A proline sits where a short helix begins, its ring exposed beside a phenylalanine and an isoleucine, with the edge of a beta strand running nearby. This is the surface we are looking at today, on a bacterial TonB C-terminal domain-containing protein.

Here is the target: MTRALLSAVVLASAVALAQGAPSKAPSGGKSAPTKPAPAKRDGPDVERLPFTPDSIRQVVQHHQGRIQECYEDHMAEKDRTVQGKLMTTFTIDPNGLVKDARVVKKSSTLKDPSLHDCVQAVLSSMTFPKPPDGADHPIEYPFNLKAIE

And here is our starting minibinder, 92 residues long: MEEVLKNILDSFTEEQKEIMYENLEKMVENRLNPDGGLSGKSIFIIALGQIGLPYPEYLKKFISDEEIEEFLDWLDSDEAKEFIKELIKEYQ

Co-folded model of the target and the binder:
Amino acid sequence: MTRALLSAVVLASAVALAQGAPSKAPSGGKSAPTKPAPAKRDGPDVERLPFTPDSIRQVVQHHQGRIQECYEDHMAEKDRTVQGKLMTTFTIDPNGLVKDARVVKKSSTLKDPSLHDCVQAVLSSMTFPKPPDGADHPIEYPFNLKAIE
Amino acid sequence: MEEVLKNILDSFTEEQKEIMYENLEKMVENRLNPDGGLSGKSIFIIALGQIGLPYPEYLKKFISDEEIEEFLDWLDSDEAKEFIKELIKEYQ
């Protein structure tokens, strides 16, 4: 009848460690948006731009490097030779802000979900000249992406 | 869809036509940047906003709601590009 009971004390230990919200949330693919993801400040002054196709293209082209980074960061993990198309849509609202930014999977040959998430975030951060009619303007913008070597 | 586009353009004021035709020239000349670029349908939608005509409401005067997407997809086609080149030559 031995009540050698004391050893149980140790069990309350290892608890906290595993908390790591460890690295198990890489579903975004990247650990850090350390890439500078500033709004639009080193681009054209969108408030002074007219609402025209050229201005819309200029704003998107200014951020093209960020889109390219999405491709290189996520495609290099899989296959550096893959190139293809990302069909994107987004809506410019009456304030020149982006809503409903999406990669259209059916019309895109690049299928990596992390790439899509990265591109959608870049698009959502853009700002545009305000539409003069005060309405939403859906935009379709295909990106043709390939490795730059 | 050629007739739809022509009817829409014919409904514009001369000032609106000048702006729209400038954008249509860019649409035709823009073989889409190999690395990306605005679709022809997007150029058209943005240009409507530029001249102050509401999308999609203005288009509903000429085509049904279901046909709007088909018309916009047609604007991206080679057939539309060729037709638009002819319209531009006629407009000057």

Every structure and outcome you will hear about is computed, so the effects on binding may be believable but remain unmeasured predictions. Each variant is built on the best design so far, the current lead, and compared with it.

We begin with S39T/G52K, both in binder loops. Ser39 lies against the target's Glu140 and hydrogen-bonds to its backbone, while Gly52 has no steady partner. Predicted binding is stronger. Thr39 hydrogen-bonds to the Glu140 side chain, and Lys52 reaches the target's Pro132. Either could be responsible, and both go forward in the new lead.

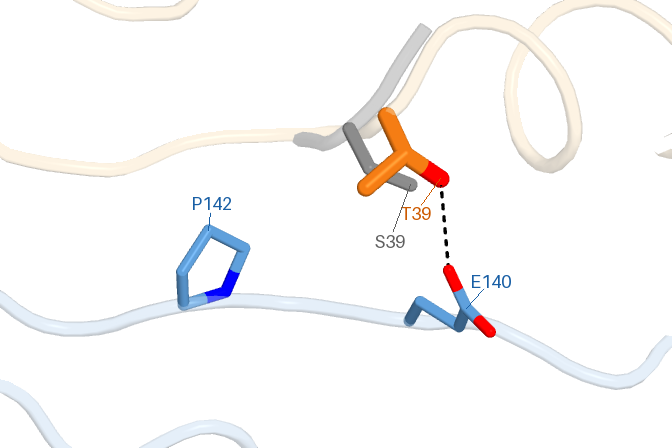
S39T beside the target's Glu140 and Pro142, with the old side chain gray, the new one orange and target residues blue, as in all the close-ups. Only one of the repeated predictions is pictured each time, with dashes for its possible hydrogen bonds; some don't hold up in repeat predictions, and the text doesn't count them.

Next comes I43S/K52P. Ile43, in the binder's third helix, rests on the target's Pro53, and Lys52 touches its Pro132. This variant is inferior by the score. Ser43 still meets Pro53, but the binder's Pro52 finds no partner, and Thr39 loses its hydrogen bond. Shorter side chains probably cover less of the target, so the lead stays.

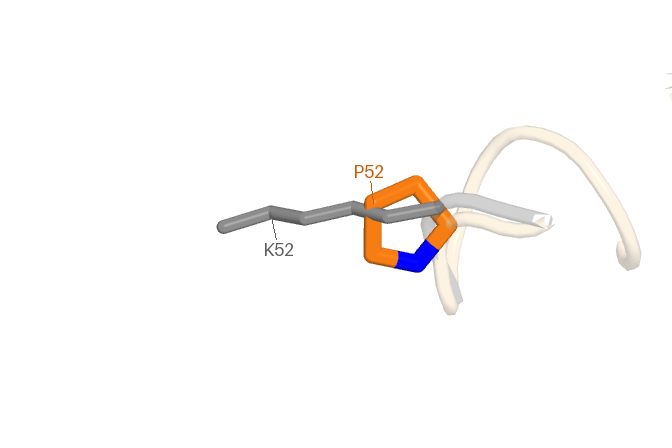
K52P, with no target residue close enough to be drawn.

Now consider S42K. Ser42, also in the third helix, nestles against the target's Ile139 and hydrogen-bonds to the backbone of Glu140. The replacement is predicted to destabilize the complex greatly, and no reliable binding arrangement emerges. A long, charged lysine probably cannot fit where a small hydroxyl meets the strand.

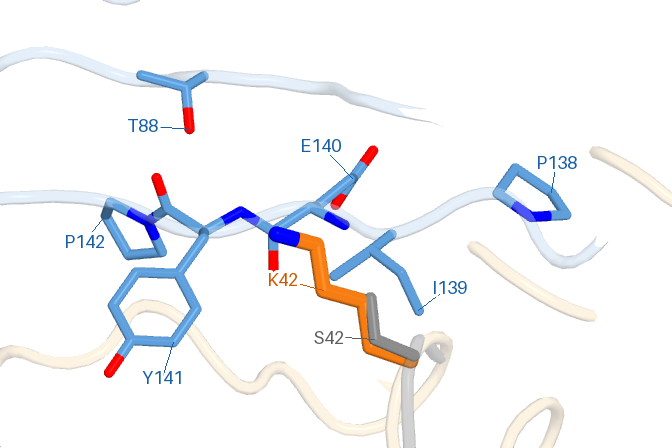
S42K beside the target's strand from Pro138 to Pro142.

In K41H/I43Y, we replace the binder's Lys41, which forms a salt bridge with the target's Glu140, and Ile43, which lies on its Pro53. Predicted binding is weaker. His41 hydrogen-bonds to Glu140, and Tyr43 adds a hydrogen bond to the target's Asp54, but the salt bridge and the Thr39 hydrogen bond disappear. The new polar contacts apparently do not repay those losses.

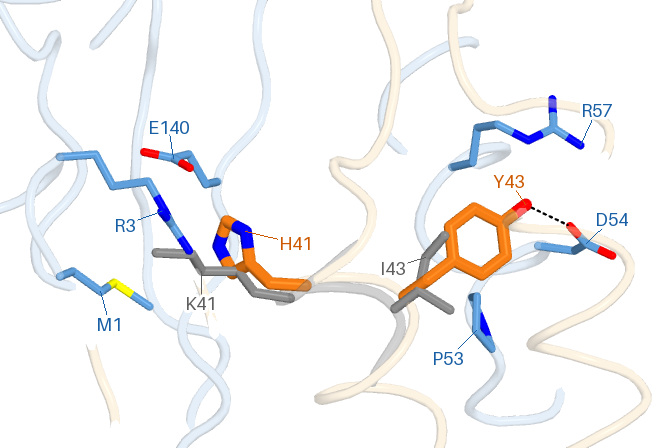
K41H/I43Y with the target's Pro53, Asp54, Arg57 and Glu140.

S42L returns to the binder serine that touches the target's Ile139 and Glu140 backbone. The variant is far inferior by the score and cannot be placed on the target with confidence. Leucine and lysine differ in charge, yet both are bulky and lack the hydroxyl, which suggests that this spot needs something small that can hydrogen-bond.

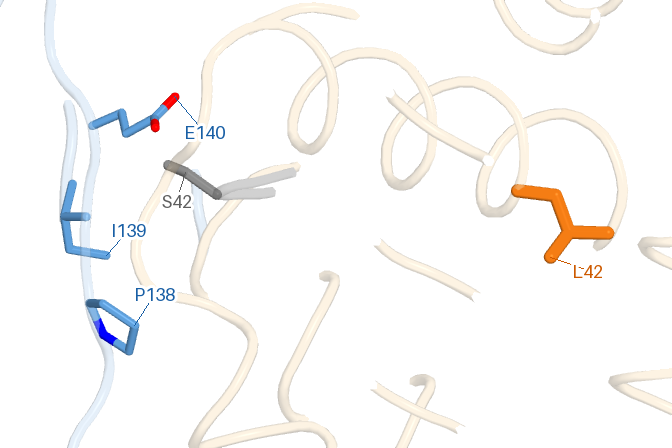
S42L next to the target's Pro138, Ile139 and Glu140.

G49A adds just a methyl group to the binder's third helix, where Gly49 grazes the target's Phe51, Pro132, Asp133 and His137. Predicted binding is much weaker. Ala49 does contact Phe51, but the binder's Gly37, Thr39 and Ser42 all lose interactions along the target strand. I infer that the glycine lets the helix settle close, and that even a methyl nudges it out of position.

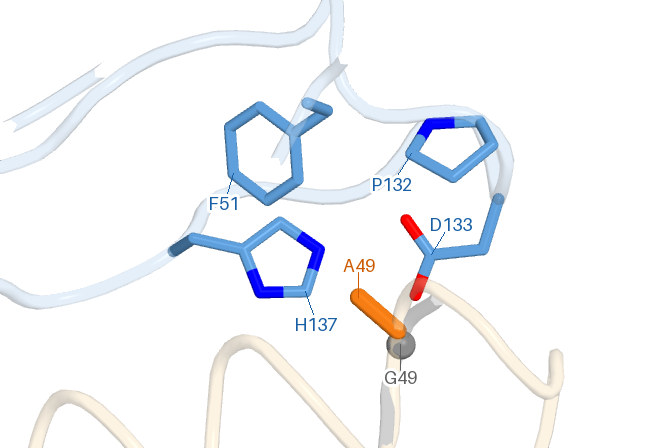
G49A among the target's Phe51, Pro132, Asp133 and His137.

Take N23V/L38V. The binder's Asn23, in its second helix, touches the target's Pro53, and its loop residue Leu38 contacts Pro53, Ile56 and Tyr141. The pair is predicted to destabilize the complex. Val23 keeps Pro53, while Val38 meets Arg57 and Tyr141. The binder's Leu32 moves onto Pro53 and Asp54, and its Lys26 loses a salt bridge to Asp54, so a costly rearrangement may be the cause.

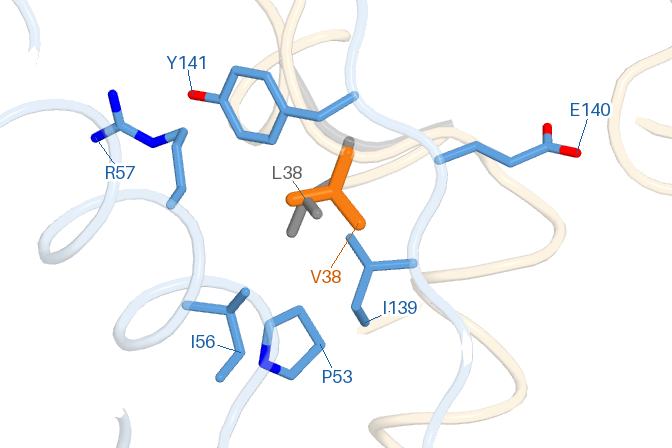
L38V with the target's Pro53, Ile56, Arg57 and Tyr141.

With I46A/G49Q, the third helix changes twice. The binder's Ile46 sits among the target's Phe51, Thr52, Pro53, Ile56 and Ile139, while Gly49 only skims the surface. By the score, this is far inferior, and the model offers no trustworthy complex. Alanine would leave a hydrophobic hollow unfilled and glutamine would crowd a narrow gap, though we cannot separate the two effects.

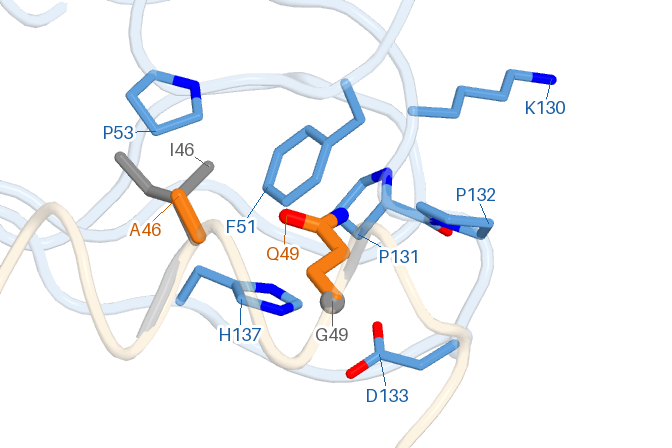
I46A/G49Q near the target's Phe51, Pro53, Pro132 and His137.

L38P/Q50R replaces the binder's Leu38, which lies against the target's Pro53, Ile56 and Tyr141, and Gln50, which touches Thr52 from the third helix. These replacements are predicted to stabilize the complex. Pro38 keeps Pro53 and Tyr141, Arg50 spans Phe51 and Thr52, and the binder's Thr39 gains the target's Met87, although Gly37 loses a backbone hydrogen bond to the target's Pro142. Proline may stiffen the loop, or arginine may supply extra surface. Both join the lead.

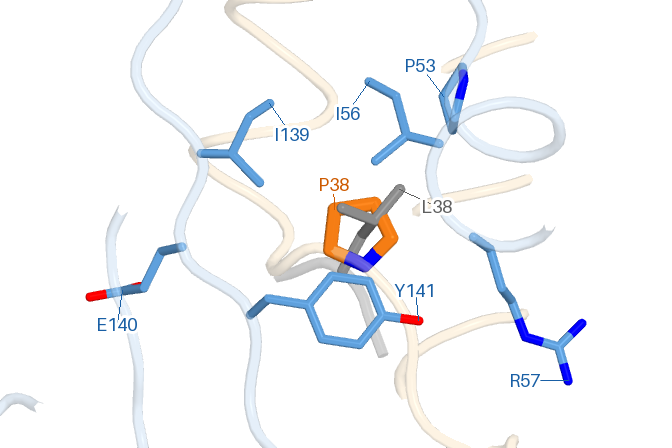
L38P with the target's Pro53, Ile56, Arg57 and Tyr141.

In the same binder loop, G36I replaces a glycine whose backbone hydrogen-bonds to the target's Arg57. Predicted binding comes out weaker. Ile36 now leans on Arg57 without that bond, and the binder's Asp35 picks up the target's Asn144. A branched side chain may resist the backbone shape that glycine allows.

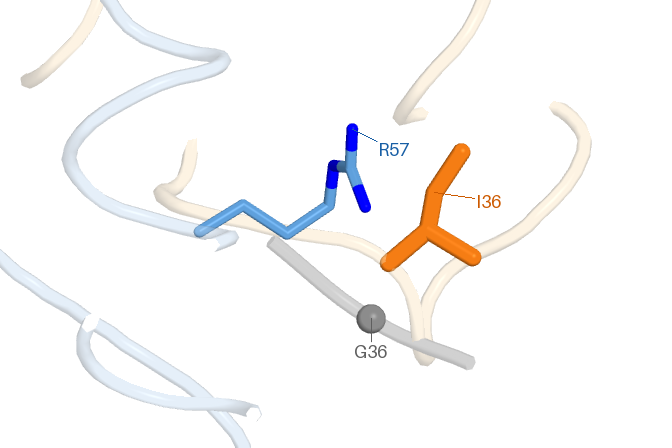
G36I beside the target's Arg57.

D35T/G37Y changes the neighbors on either side. The binder's Asp35 makes a backbone hydrogen bond to the target's Gln61, and Gly37 brushes Arg57 and the stretch from Glu140 to Pro142. The variant is predicted to be strongly destabilizing, with no dependable placement on the target. A tyrosine may be too large for this turn, but the threonine could contribute too.

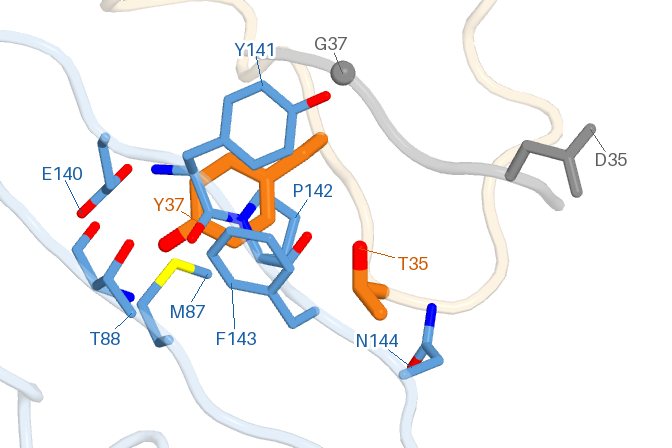
D35T/G37Y near the target's Met87 and residues Glu140 to Asn144.

We turn to I45V/L53Q. The binder's Ile45, in the third helix, rests on the target's Pro138, and its loop residue Leu53 lightly touches the target's Asp133. Predicted binding is far weaker. Val45 hardly reaches Pro138 and Gln53 has no steady contact, though Thr39 gains the target's Pro142. Lost nonpolar contact is plausible, but these small changes do not fully explain so large a drop.

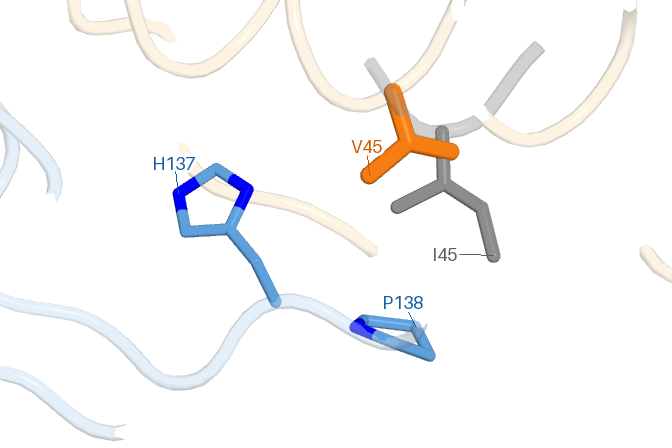
I45V beside the target's His137 and Pro138.

N30F takes us to the binder's second helix, where Asn30 has no steady contact with the target. The variant is superior by the score. Phe30 lies across the target's Pro53, Asp54 and Arg57, and a flat aromatic ring suits both a proline ring and an arginine side chain. The binder's Lys26 and Lys52 also gain contacts, although its Glu29 comes near the like-charged Asp54. This lone replacement earns the credit and enters the lead.

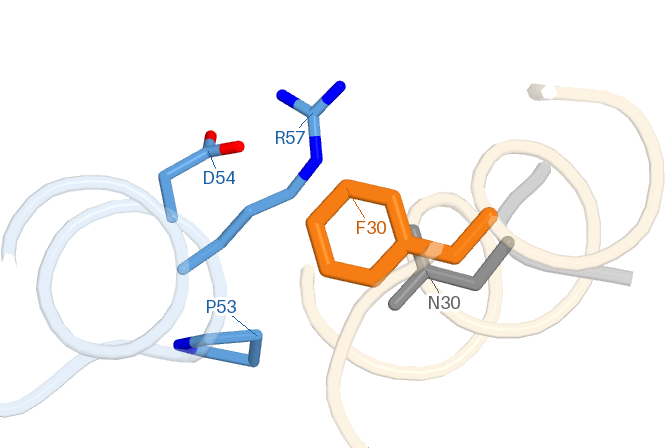
N30F with the target's Pro53, Asp54 and Arg57.

Next is K26E/G49S. The binder's Lys26 touches the target's Pro53 and forms a salt bridge with Asp54, while Gly49 sits just off Pro132, Asp133 and His137. The complex is predicted to be much less stable. Glu26 reaches the Asp54 backbone but gives up the salt bridge, and Ser49 hydrogen-bonds to Asp133 and His137. Those bonds may not offset the reversed charge, and crowding at position 49 would match the alanine and glutamine results.

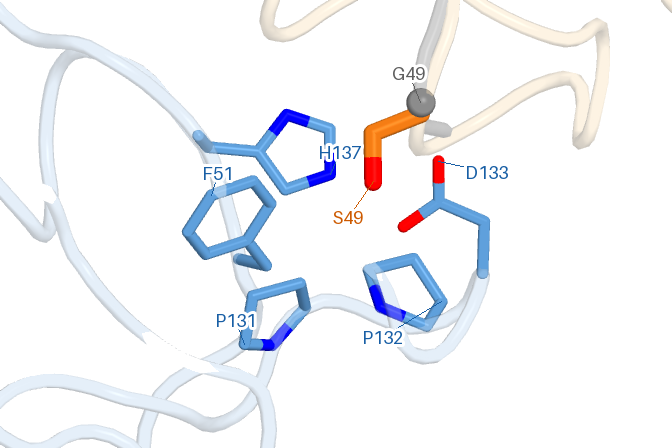
G49S with the target's Phe51, Pro132, Asp133 and His137.

F30I/I45T replaces the binder's Phe30, spread over the target's Pro53, Asp54 and Arg57, and Ile45, on its Pro138. The score puts this variant far below the current lead. Ile30 retains only Arg57, and Thr45, like valine before it, scarcely meets Pro138. The likely cost is thinner coverage of both prolines.

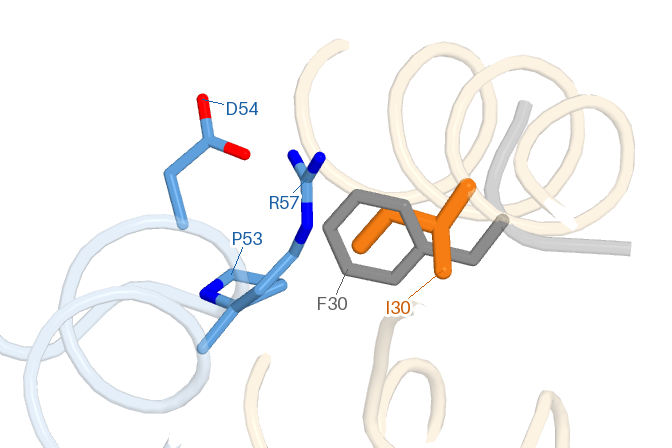
F30I with the target's Pro53, Asp54 and Arg57.

In I43M/R50L, the binder's Ile43 starts out on the target's Pro53 and Arg50 on its Thr52. Predicted binding is much weaker, and the binder's position becomes uncertain. That leaves no contacts to explain the result, although serine and tyrosine at position 43 also appeared in inferior variants.

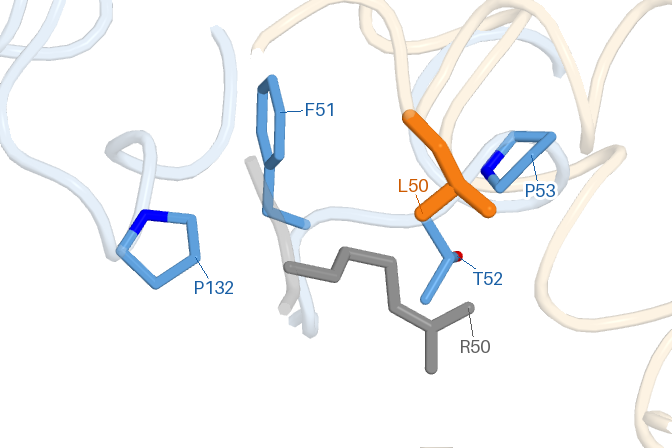
R50L near the target's Phe51, Thr52, Pro53 and Pro132.

F30R/Y55F changes the binder's ring over the target's Pro53, Asp54 and Arg57, along with Tyr55, a loop residue just touching its Pro138. The pair is predicted to destabilize the complex severely, and no convincing arrangement is found. Arg30 would bring positive charge beside Arg57, a possible cause, though the missing tyrosine hydroxyl may also matter.

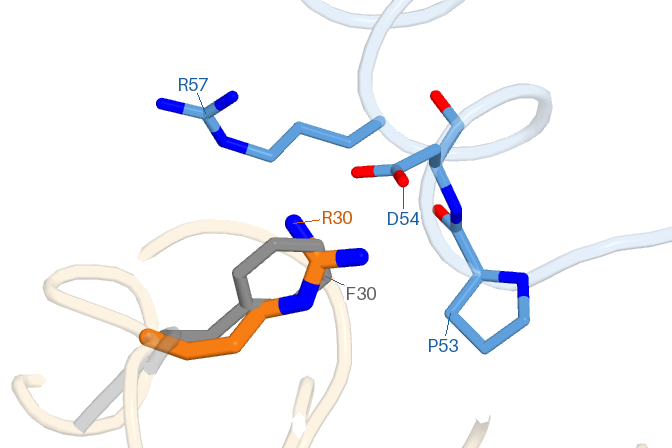
F30R with the target's Pro53, Asp54 and Arg57.

F30L/R50Q again replaces the binder's Phe30, on the target's Pro53, Asp54 and Arg57, together with Arg50, on its Thr52. This variant is inferior by the score. Leu30 touches only Arg57, while Gln50 hydrogen-bonds to the backbone of the target's Phe51. Leucine, like isoleucine, seems unable to match the ring's coverage, but the loss of arginine may share the blame.

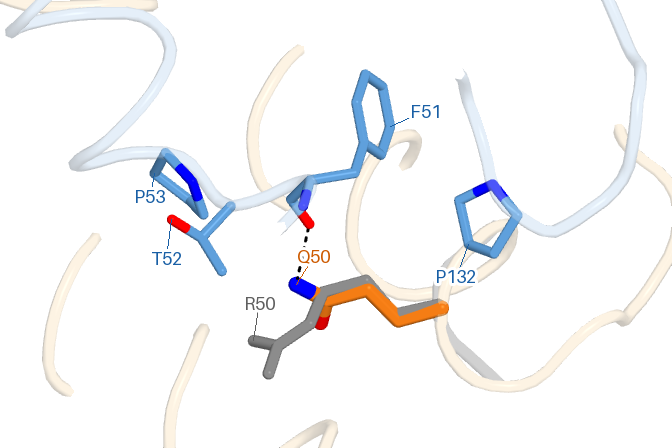
R50Q near the target's Phe51, Thr52, Pro53 and Pro132.

The best design, then, carries N30F/L38P/S39T/Q50R/G52K. It is far superior to the start by the score, and its interface is predicted with confidence.

Here is its sequence: MEEVLKNILDSFTEEQKEIMYENLEKMVEFRLNPDGGPTGKSIFIIALGRIKLPYPEYLKKFISDEEIEEFLDWLDSDEAKEFIKELIKEYQ

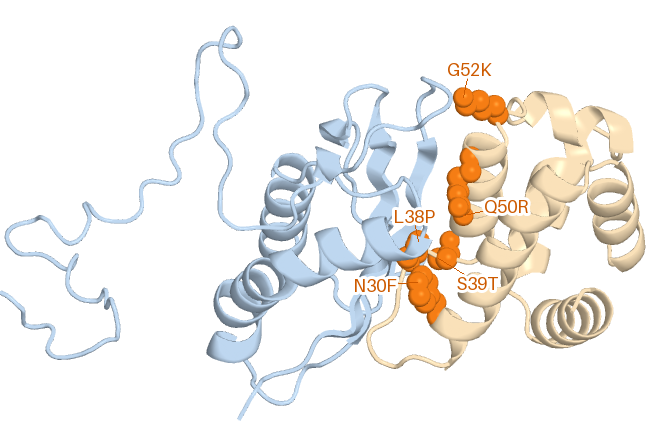
The whole final complex, with the target pale blue, the binder pale orange and the side chains that differ from the start as orange spheres.

So what does this target want? The predictions favor nonpolar cover around its Pro53: an aromatic ring at binder position 30, which also reaches Arg57, and isoleucines at 43 and 46, the latter extending to Phe51, Ile56 and Ile139. Along the target strand, they favor a small hydroxyl at binder position 42 for the Glu140 backbone, threonine at 39 beside Glu140, and isoleucine at 45 on Pro138. Binder lysines at 26 and 41 answer the target's Asp54 and Glu140. Pro38, Arg50 and Lys52 accompany predicted gains in the binder, though none is tested alone.

The predictions argue most directly against bulk at binder position 42 and against replacing the glycines at 36 and 49. Less directly, they discourage filling position 37, shrinking the interface isoleucines, or trading salt bridges for new hydrogen bonds. They favor adding surface where there is room, and staying small where the binder already lies close.